Target, an Ig-like domain-containing protein from Pancrustacea: MRCNSVLDSPTCAPNQTRVHGVAKQEKANISCTVEANPPEVHFRWTFNNSAETVDVAPAHIGRGLMAPRTSTLSYTPMTEHDYGTLLCWASNRIGGQRHPCVFHIIAAGECILRRK

Starting antibody Fv: VH: DVQLQESGPSLVKPSQTLSLTCSVTGDSIRFYRWSWIRKFPGNRLEYMGYVDYADNTNYNPSLKSRISITRDTSKNQYYLDLNSVTTEDTATYYCANTSKQYWGQGTLVTVSA VL: DIVLTQSPATLSVTPGNSVSLSCRASQSIKDSLHWYQQKSHESPRLLIKFANELLSGIPSRFSGSGSGTDFTLSINSVETEDFGMYFCQQVREFPHTFGGGTKLEIK

Predicted structure:
Amino acid sequence: MRCNSVLDSPTCAPNQTRVHGVAKQEKANISCTVEANPPEVHFRWTFNNSAETVDVAPAHIGRGLMAPRTSTLSYTPMTEHDYGTLLCWASNRIGGQRHPCVFHIIAAGECILRRK
Amino acid sequence: DVQLQESGPSLVKPSQTLSLTCSVTGDSIRFYRWSWIRKFPGNRLEYMGYVDYADNTNYNPSLKSRISITRDTSKNQYYLDLNSVTTEDTATYYCANTSKQYWGQGTLVTVSA
Amino acid sequence: DIVLTQSPATLSVTPGNSVSLSCRASQSIKDSLHWYQQKSHESPRLLIKFANELLSGIPSRFSGSGSGTDFTLSINSVETEDFGMYFCQQVREFPHTFGGGTKLEIK
């Protein structure tokens, strides 16, 4: 059983909303929270679909209210290629996250009937 | 600046394993999908496969029994192994991140007795 | 696998003239088509993604059109630096197959 006082690279916090239904041309805020000690973390976001894996431009990453160990991404899908997974990567002075936090972006109303 | 550099033998004998390394500088390989693509004599391109951030792989079915793509994030390198090569595997091999358009310069591998 | 057929195999053009290159898919790929240029002794260079999205840094004389199975790369007023091979690639389903290429050469 591990205590939270152990220094370690960031890991995904449990109990986060991992599936977001978003309509085309509508903005959604996607929040990623990590557990980290030390708690000072830097975030990077990537987007993954069937064709590509790309960086999310820094302009879409919120710098608003400084919630600890949390990054909020403003995401607006414009085409069918903008549906897929957003990946949240945190690092602290110990190291980078081994496994990213994964957030599924699906078309509104397709949660149960999604096809690939 | 991000640079990809293929390295490995330029000559491989039939039935041997072709092994190539892609060394990446200027960005971490952990975040993305990393591909091998080859160009045959006669200018035909073939997408061989990729390895992703979670070590998931996807291989061209024409190669799936012979191909392995792996990575080592501590060295910032990823690898191609192609088993049981024949002269039909003679090609220029590129490592690439096609999403970000990072390409190696390509390395010619000739399979010949 | 989805087969991409490019035509013509070779296209001879005098600089300043406009050209169109064709790519046809064996089944619908919607807009999931990329266009690459490859000059001698260079790595492929992506020009157009998703049929008509011109990449940053690519001259505006390049454009893409089409959907479904029929796609066109257009070059308005060809320049001497444009000569080389052009490949289409589908990204609808894996493996992301390439077309056989069109060689653009000086007339």

The site combines charged residues (R44, E52, D55, E80), a loop around A51, the helical residue H81 and a hydrophobic patch (L87, W89, P100). Target residues have no prefix, while H: and L: mark the antibody's heavy and light chains, each numbered sequentially. Every structure and binding verdict here comes from computation, not measurement.

## Candidate 1

Q: Neither H:D55 nor H:T98 consistently touches the target. What does H:D55G + H:T98P do?

A: It ranks higher than the start and becomes the best design so far. Neither new residue makes steady contact, but H:S99 shifts its hydrogen bond from the T53 backbone to E52. Altered loop shape may be responsible.

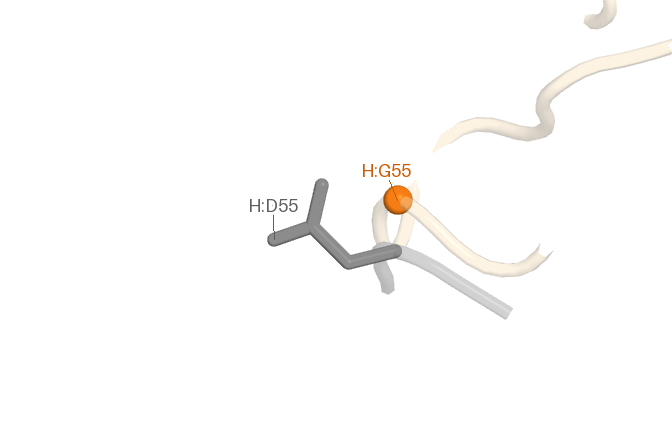
H:D55G, with the old side chain gray and the new orange; target residues, otherwise blue, are too distant to appear. Here and below, any dashes link polar atoms that lie close in one sampled model; the discussion ignores those that don't recur across predictions.

## Candidate 2

Q: H:Y32 hydrogen-bonds to R44 and D55. What happens when H:Y32F removes its hydroxyl?

A: Predicted binding is essentially unchanged, so tyrosine stays. Phenylalanine lies against T53, V54 and D55, perhaps offsetting the lost bonds.

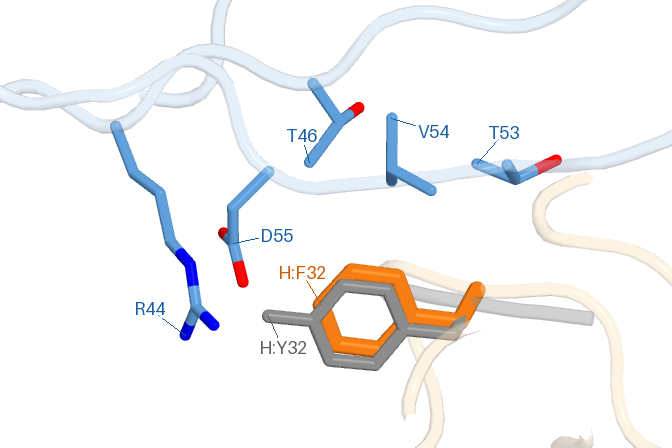
H:Y32F beside R44, T53, V54 and D55.

## Candidate 3

Q: L:S32 grazes H81. How does L:S32G fare?

A: It ranks about level and is not kept. Glycine loses that contact, which probably contributes little.

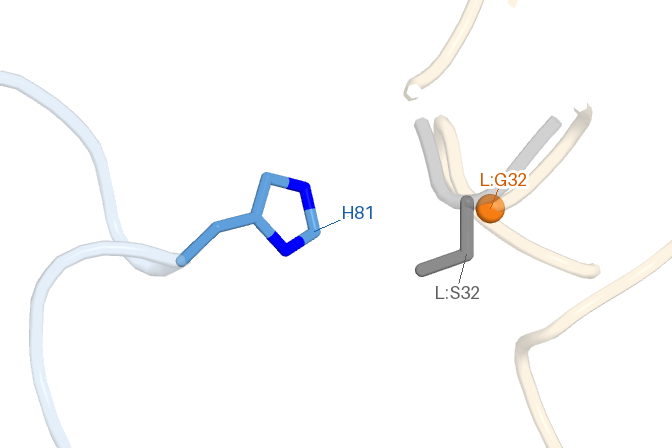
L:S32G near H81.

## Candidate 4

Q: H:Y53 rests against L87, W89 and P100. What does H:Y53F change?

A: The ranking holds steady, and tyrosine remains. Phenylalanine covers the same patch, suggesting that the ring does the work.

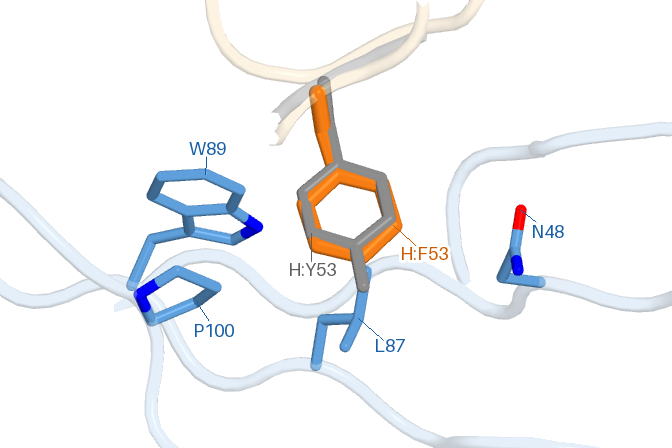
H:Y53F with N48, L87, W89 and P100.

## Candidate 5

Q: H:F31 contacts R44 and W89, while L:D31 hydrogen-bonds to H81 near the like-charged E80. What about H:F31D + L:D31S?

A: The pair underperforms in silico and is dropped. L:S31 bonds to E80 and H81. H:D31 still touches W89 and forms a salt bridge with R44, but H:D27 loses its own. Aspartate may be a poor replacement for a ring beside W89.

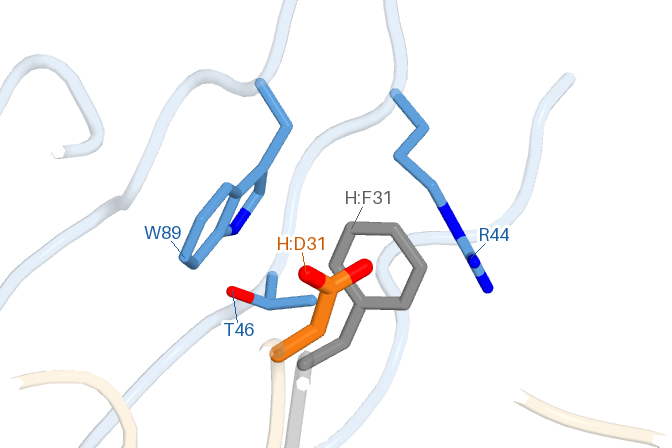
H:F31D beside R44, T46 and W89.

## Candidate 6

Q: H:D27 forms a salt bridge with R44, and L:F50 contacts A51, E52 and H81. How does H:D27G + L:F50D compare?

A: It ranks far lower and is discarded. The bridge disappears, and L:D50 retains only H81. Either loss could matter, as could placing an acid near E52.

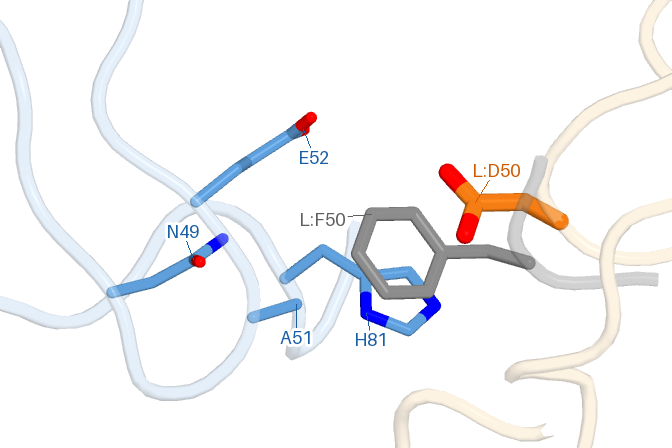
L:F50D with N49, A51, E52 and H81.

## Candidate 7

Q: H:R30 touches W89, while H:R33 hydrogen-bonds to N48 and the backbone of N49, S50 and A51. What follows from H:R30I + H:R33Q?

A: Predicted binding is about the same, so neither is adopted. H:I30 contacts W89 and R98, whereas H:Q33 only brushes N48 and T53. A gain may cancel a loss, or both effects may be small.

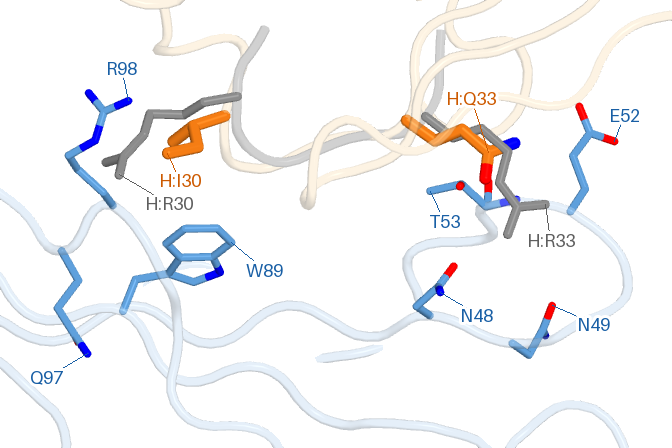
H:R30I + H:R33Q near N48, T53, W89 and R98.

## Candidate 8

Q: L:F50 meets A51, E52 and H81, and L:V91 also meets A51. Where does L:F50S + L:V91P rank?

A: It is much less likely to bind, by the model, and is dropped. Proline preserves the A51 contact, but serine makes no lasting contact, pointing to the missing ring as the likelier cause.

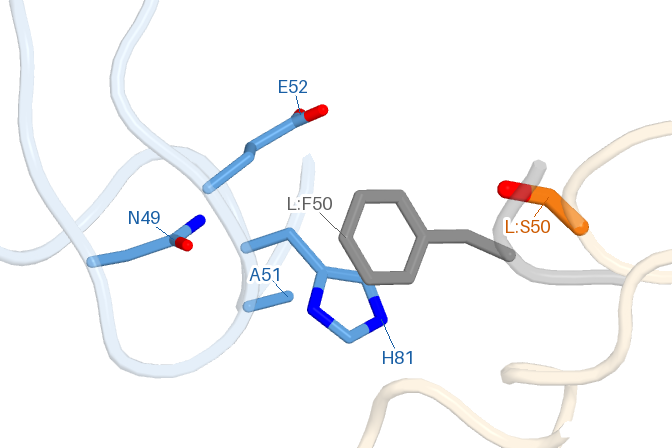
L:F50S with N49, A51, E52 and H81.

## Candidate 9

Q: H:R33 bonds along N48 to A51 and, like L:F50, touches E52. What does H:R33E + L:F50S do?

A: Predicted binding is sharply reduced, and the pair is rejected. The model cannot place this antibody reliably, so its contacts are unknown. Losing the ring while adding negative charge near E52 is a plausible explanation.

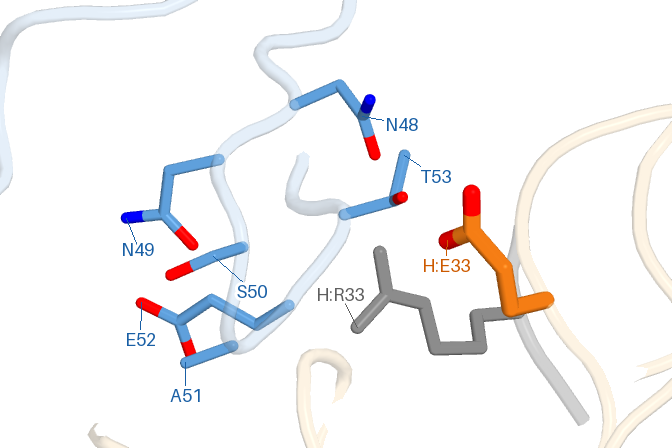
H:R33E overlaid on the earlier design's pose, beside N48 through T53.

## Candidate 10

Q: H:R30 lies against W89, and L:F50 against A51, E52 and H81. How does H:R30I + L:F50Y fare?

A: It outperforms in silico, becoming the best design so far. H:I30 adds contact with R98, while L:Y50 hydrogen-bonds to N49 and E52 and still meets H81. The hydroxyl seems suited to these polar neighbours, though neither mutation is tested alone.

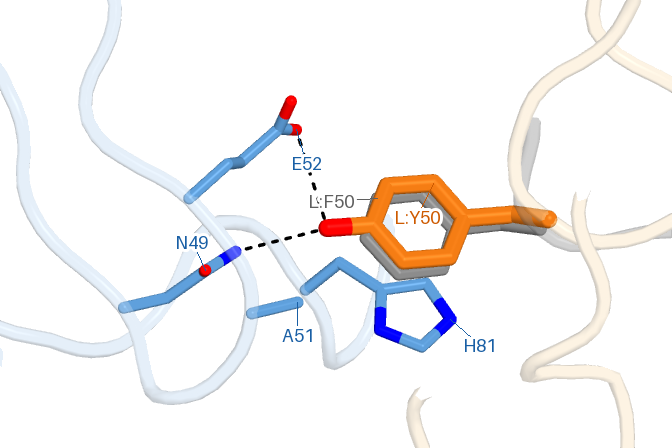
L:F50Y with N49, A51, E52 and H81.

## Candidate 11

Q: H:F31 contacts R44 and W89, and H:Y32 bonds to R44 and D55. What comes of H:F31I + H:Y32S?

A: The pair is predicted to diminish binding and is set aside. Isoleucine keeps both partners, but serine merely skims T53, and H:I30 loses R98. The smaller side chains probably fill the interface less well.

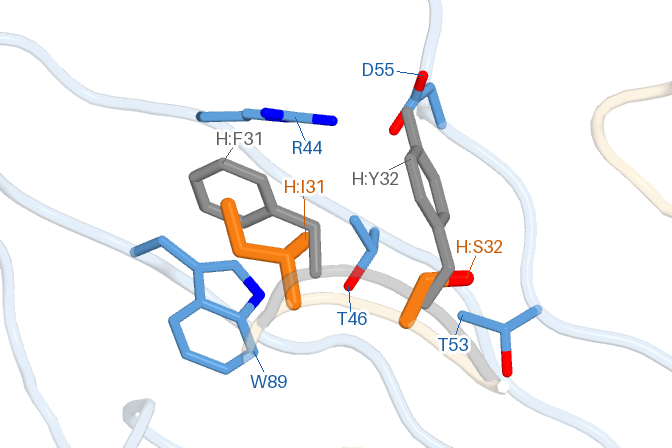
H:F31I + H:Y32S near R44, T53, D55 and W89.

## Candidate 12

Q: H:Y53 still covers L87, W89 and P100. What does H:Y53F do in this background?

A: It ranks about equal and is not kept. Phenylalanine retains those partners and adds N48, so the hydroxyl again appears dispensable.

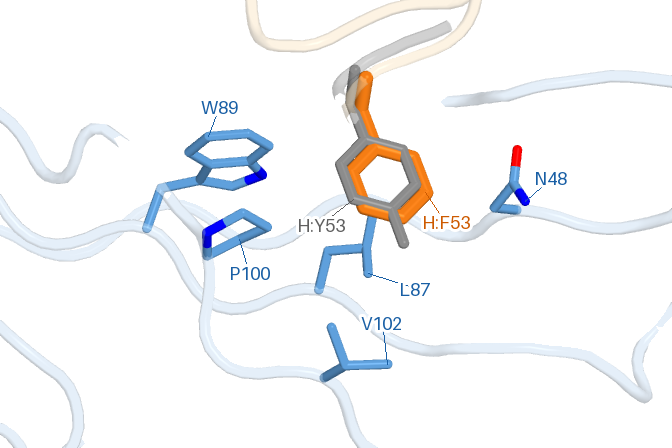
H:Y53F with N48, L87, W89, P100 and V102.

## Candidate 13

Q: H:D27 pairs with R44, and H:Y53 covers the hydrophobic patch. What about H:D27E + H:Y53F?

A: Predicted binding hardly moves, and neither carries forward. Glutamate preserves the salt bridge and phenylalanine the patch contacts, suggesting that both are adequate substitutes.

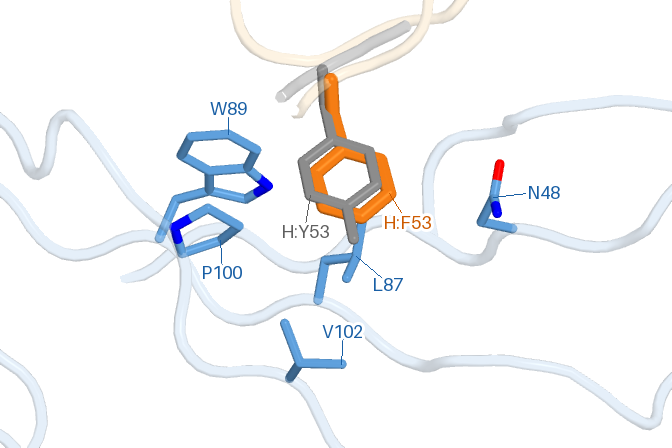
H:Y53F beside N48, L87, W89 and P100.

## Candidate 14

Q: H:I30 touches W89 and R98, while H:Y53 touches L87, W89 and P100. How does H:I30W + H:Y53T compare?

A: It ranks far lower and is discarded. Tryptophan adds Q97, but threonine loses P100. Poorer coverage of the patch may be the cause, although tryptophan's bulk could contribute.

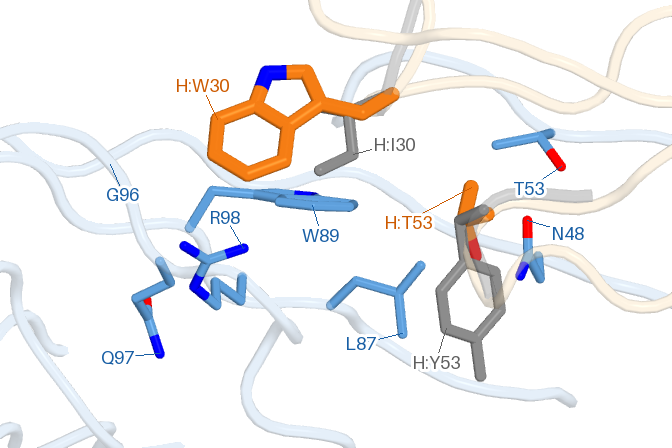
H:I30W + H:Y53T near L87, W89, Q97 and R98.

## Candidate 15

Q: H:R33 bonds to N48 and the N49 and S50 backbone, while L:E53 grazes T79. What does H:R33K + L:E53R change?

A: The model finds little difference, so neither is retained. Lysine keeps the backbone bonds but loses N48, and L:R53 hydrogen-bonds to T79. These changes may balance.

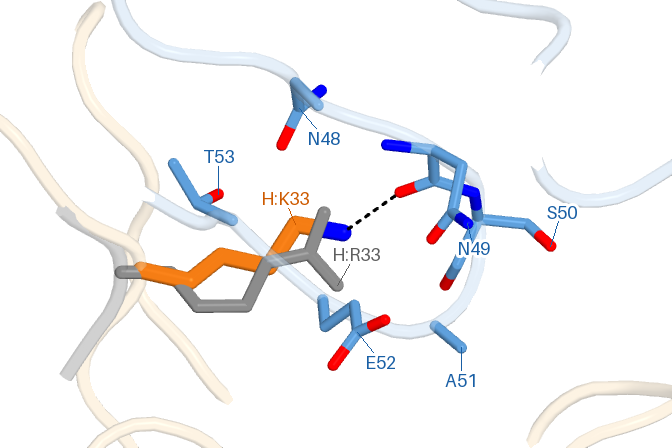
H:R33K beside N48 through T53.

## Candidate 16

Q: H:F31 meets R44 and W89, while L:Y50 engages N49, E52 and H81. Where does H:F31I + L:Y50T rank?

A: It underperforms heavily in silico and is dropped. No dependable binding geometry emerges, but the result fits the other candidates that remove the ring at L:50.

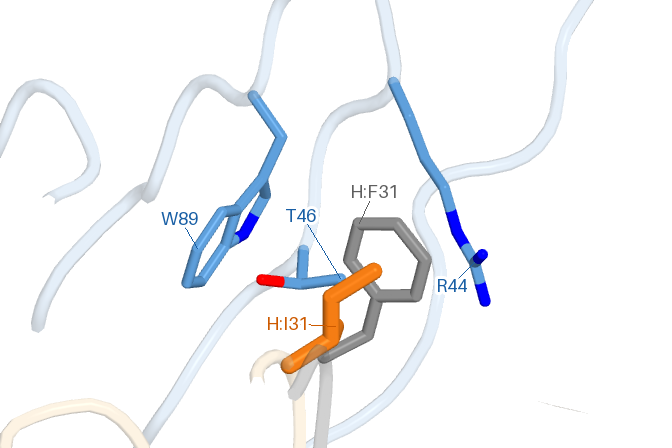
H:F31I with R44, T46 and W89.

## Candidate 17

Q: H:Y32 hydrogen-bonds to R44 and D55 and leans against T53. What does H:Y32L do?

A: It is predicted to boost binding and is kept. Leucine gives up those bonds and nestles against T53 and V54. Its branched shape may fit this strand better, though contacts alone do not explain why phenylalanine earlier reaches both without a gain.

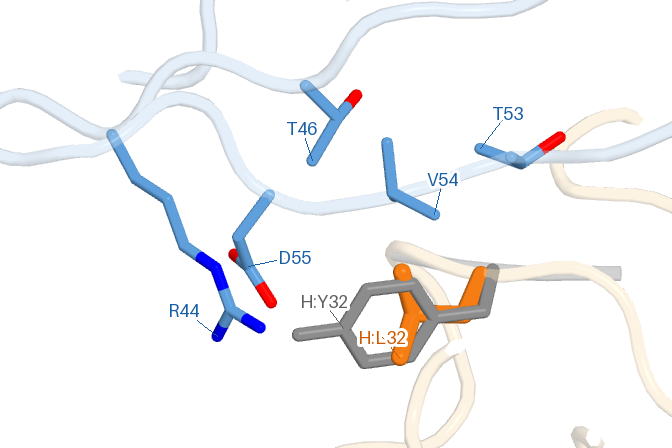
H:Y32L beside R44, T53, V54 and D55.

## The resulting design

Candidate 17 is the overall best. It carries H:R30I + H:Y32L + H:D55G + H:T98P + L:F50Y, ranks far higher than the start and has a confidently predicted interface.

Its sequence: VH: DVQLQESGPSLVKPSQTLSLTCSVTGDSIIFLRWSWIRKFPGNRLEYMGYVDYAGNTNYNPSLKSRISITRDTSKNQYYLDLNSVTTEDTATYYCANPSKQYWGQGTLVTVSA VL: DIVLTQSPATLSVTPGNSVSLSCRASQSIKDSLHWYQQKSHESPRLLIKYANELLSGIPSRFSGSGSGTDFTLSINSVETEDFGMYFCQQVREFPHTFGGGTKLEIK

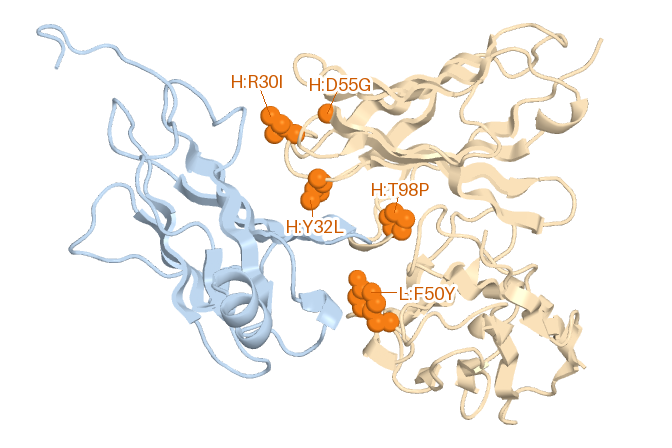
The final complex, with the target pale blue, the antibody pale orange and mutated side chains as orange spheres.

## What this target wants

The predictions favor aromatic rings at L:50, H:53 and probably H:31, although every ring removal there comes with a second mutation. Tyrosine at L:50 engages N49, E52 and H81, tyrosine or phenylalanine at H:53 covers the hydrophobic patch, and H:F31 meets R44 and W89. Aliphatic side chains suit H:32, where leucine gives the only isolated gain, and possibly H:30. H:G55 and H:P98 are favored as a pair, presumably indirectly.

Around this core, the modelled charges are largely complementary: an acid at H:27 faces R44, H:K100 faces D55, L:K49 faces E52, and L:K30 and L:R92 face E80. Arginine or lysine at H:33 bonds to the target backbone, though those bonds may not be essential.

The predictions argue against small polar residues at L:50, H:31, H:32 or H:53, and against sacrificing nonpolar contact merely to add a salt bridge.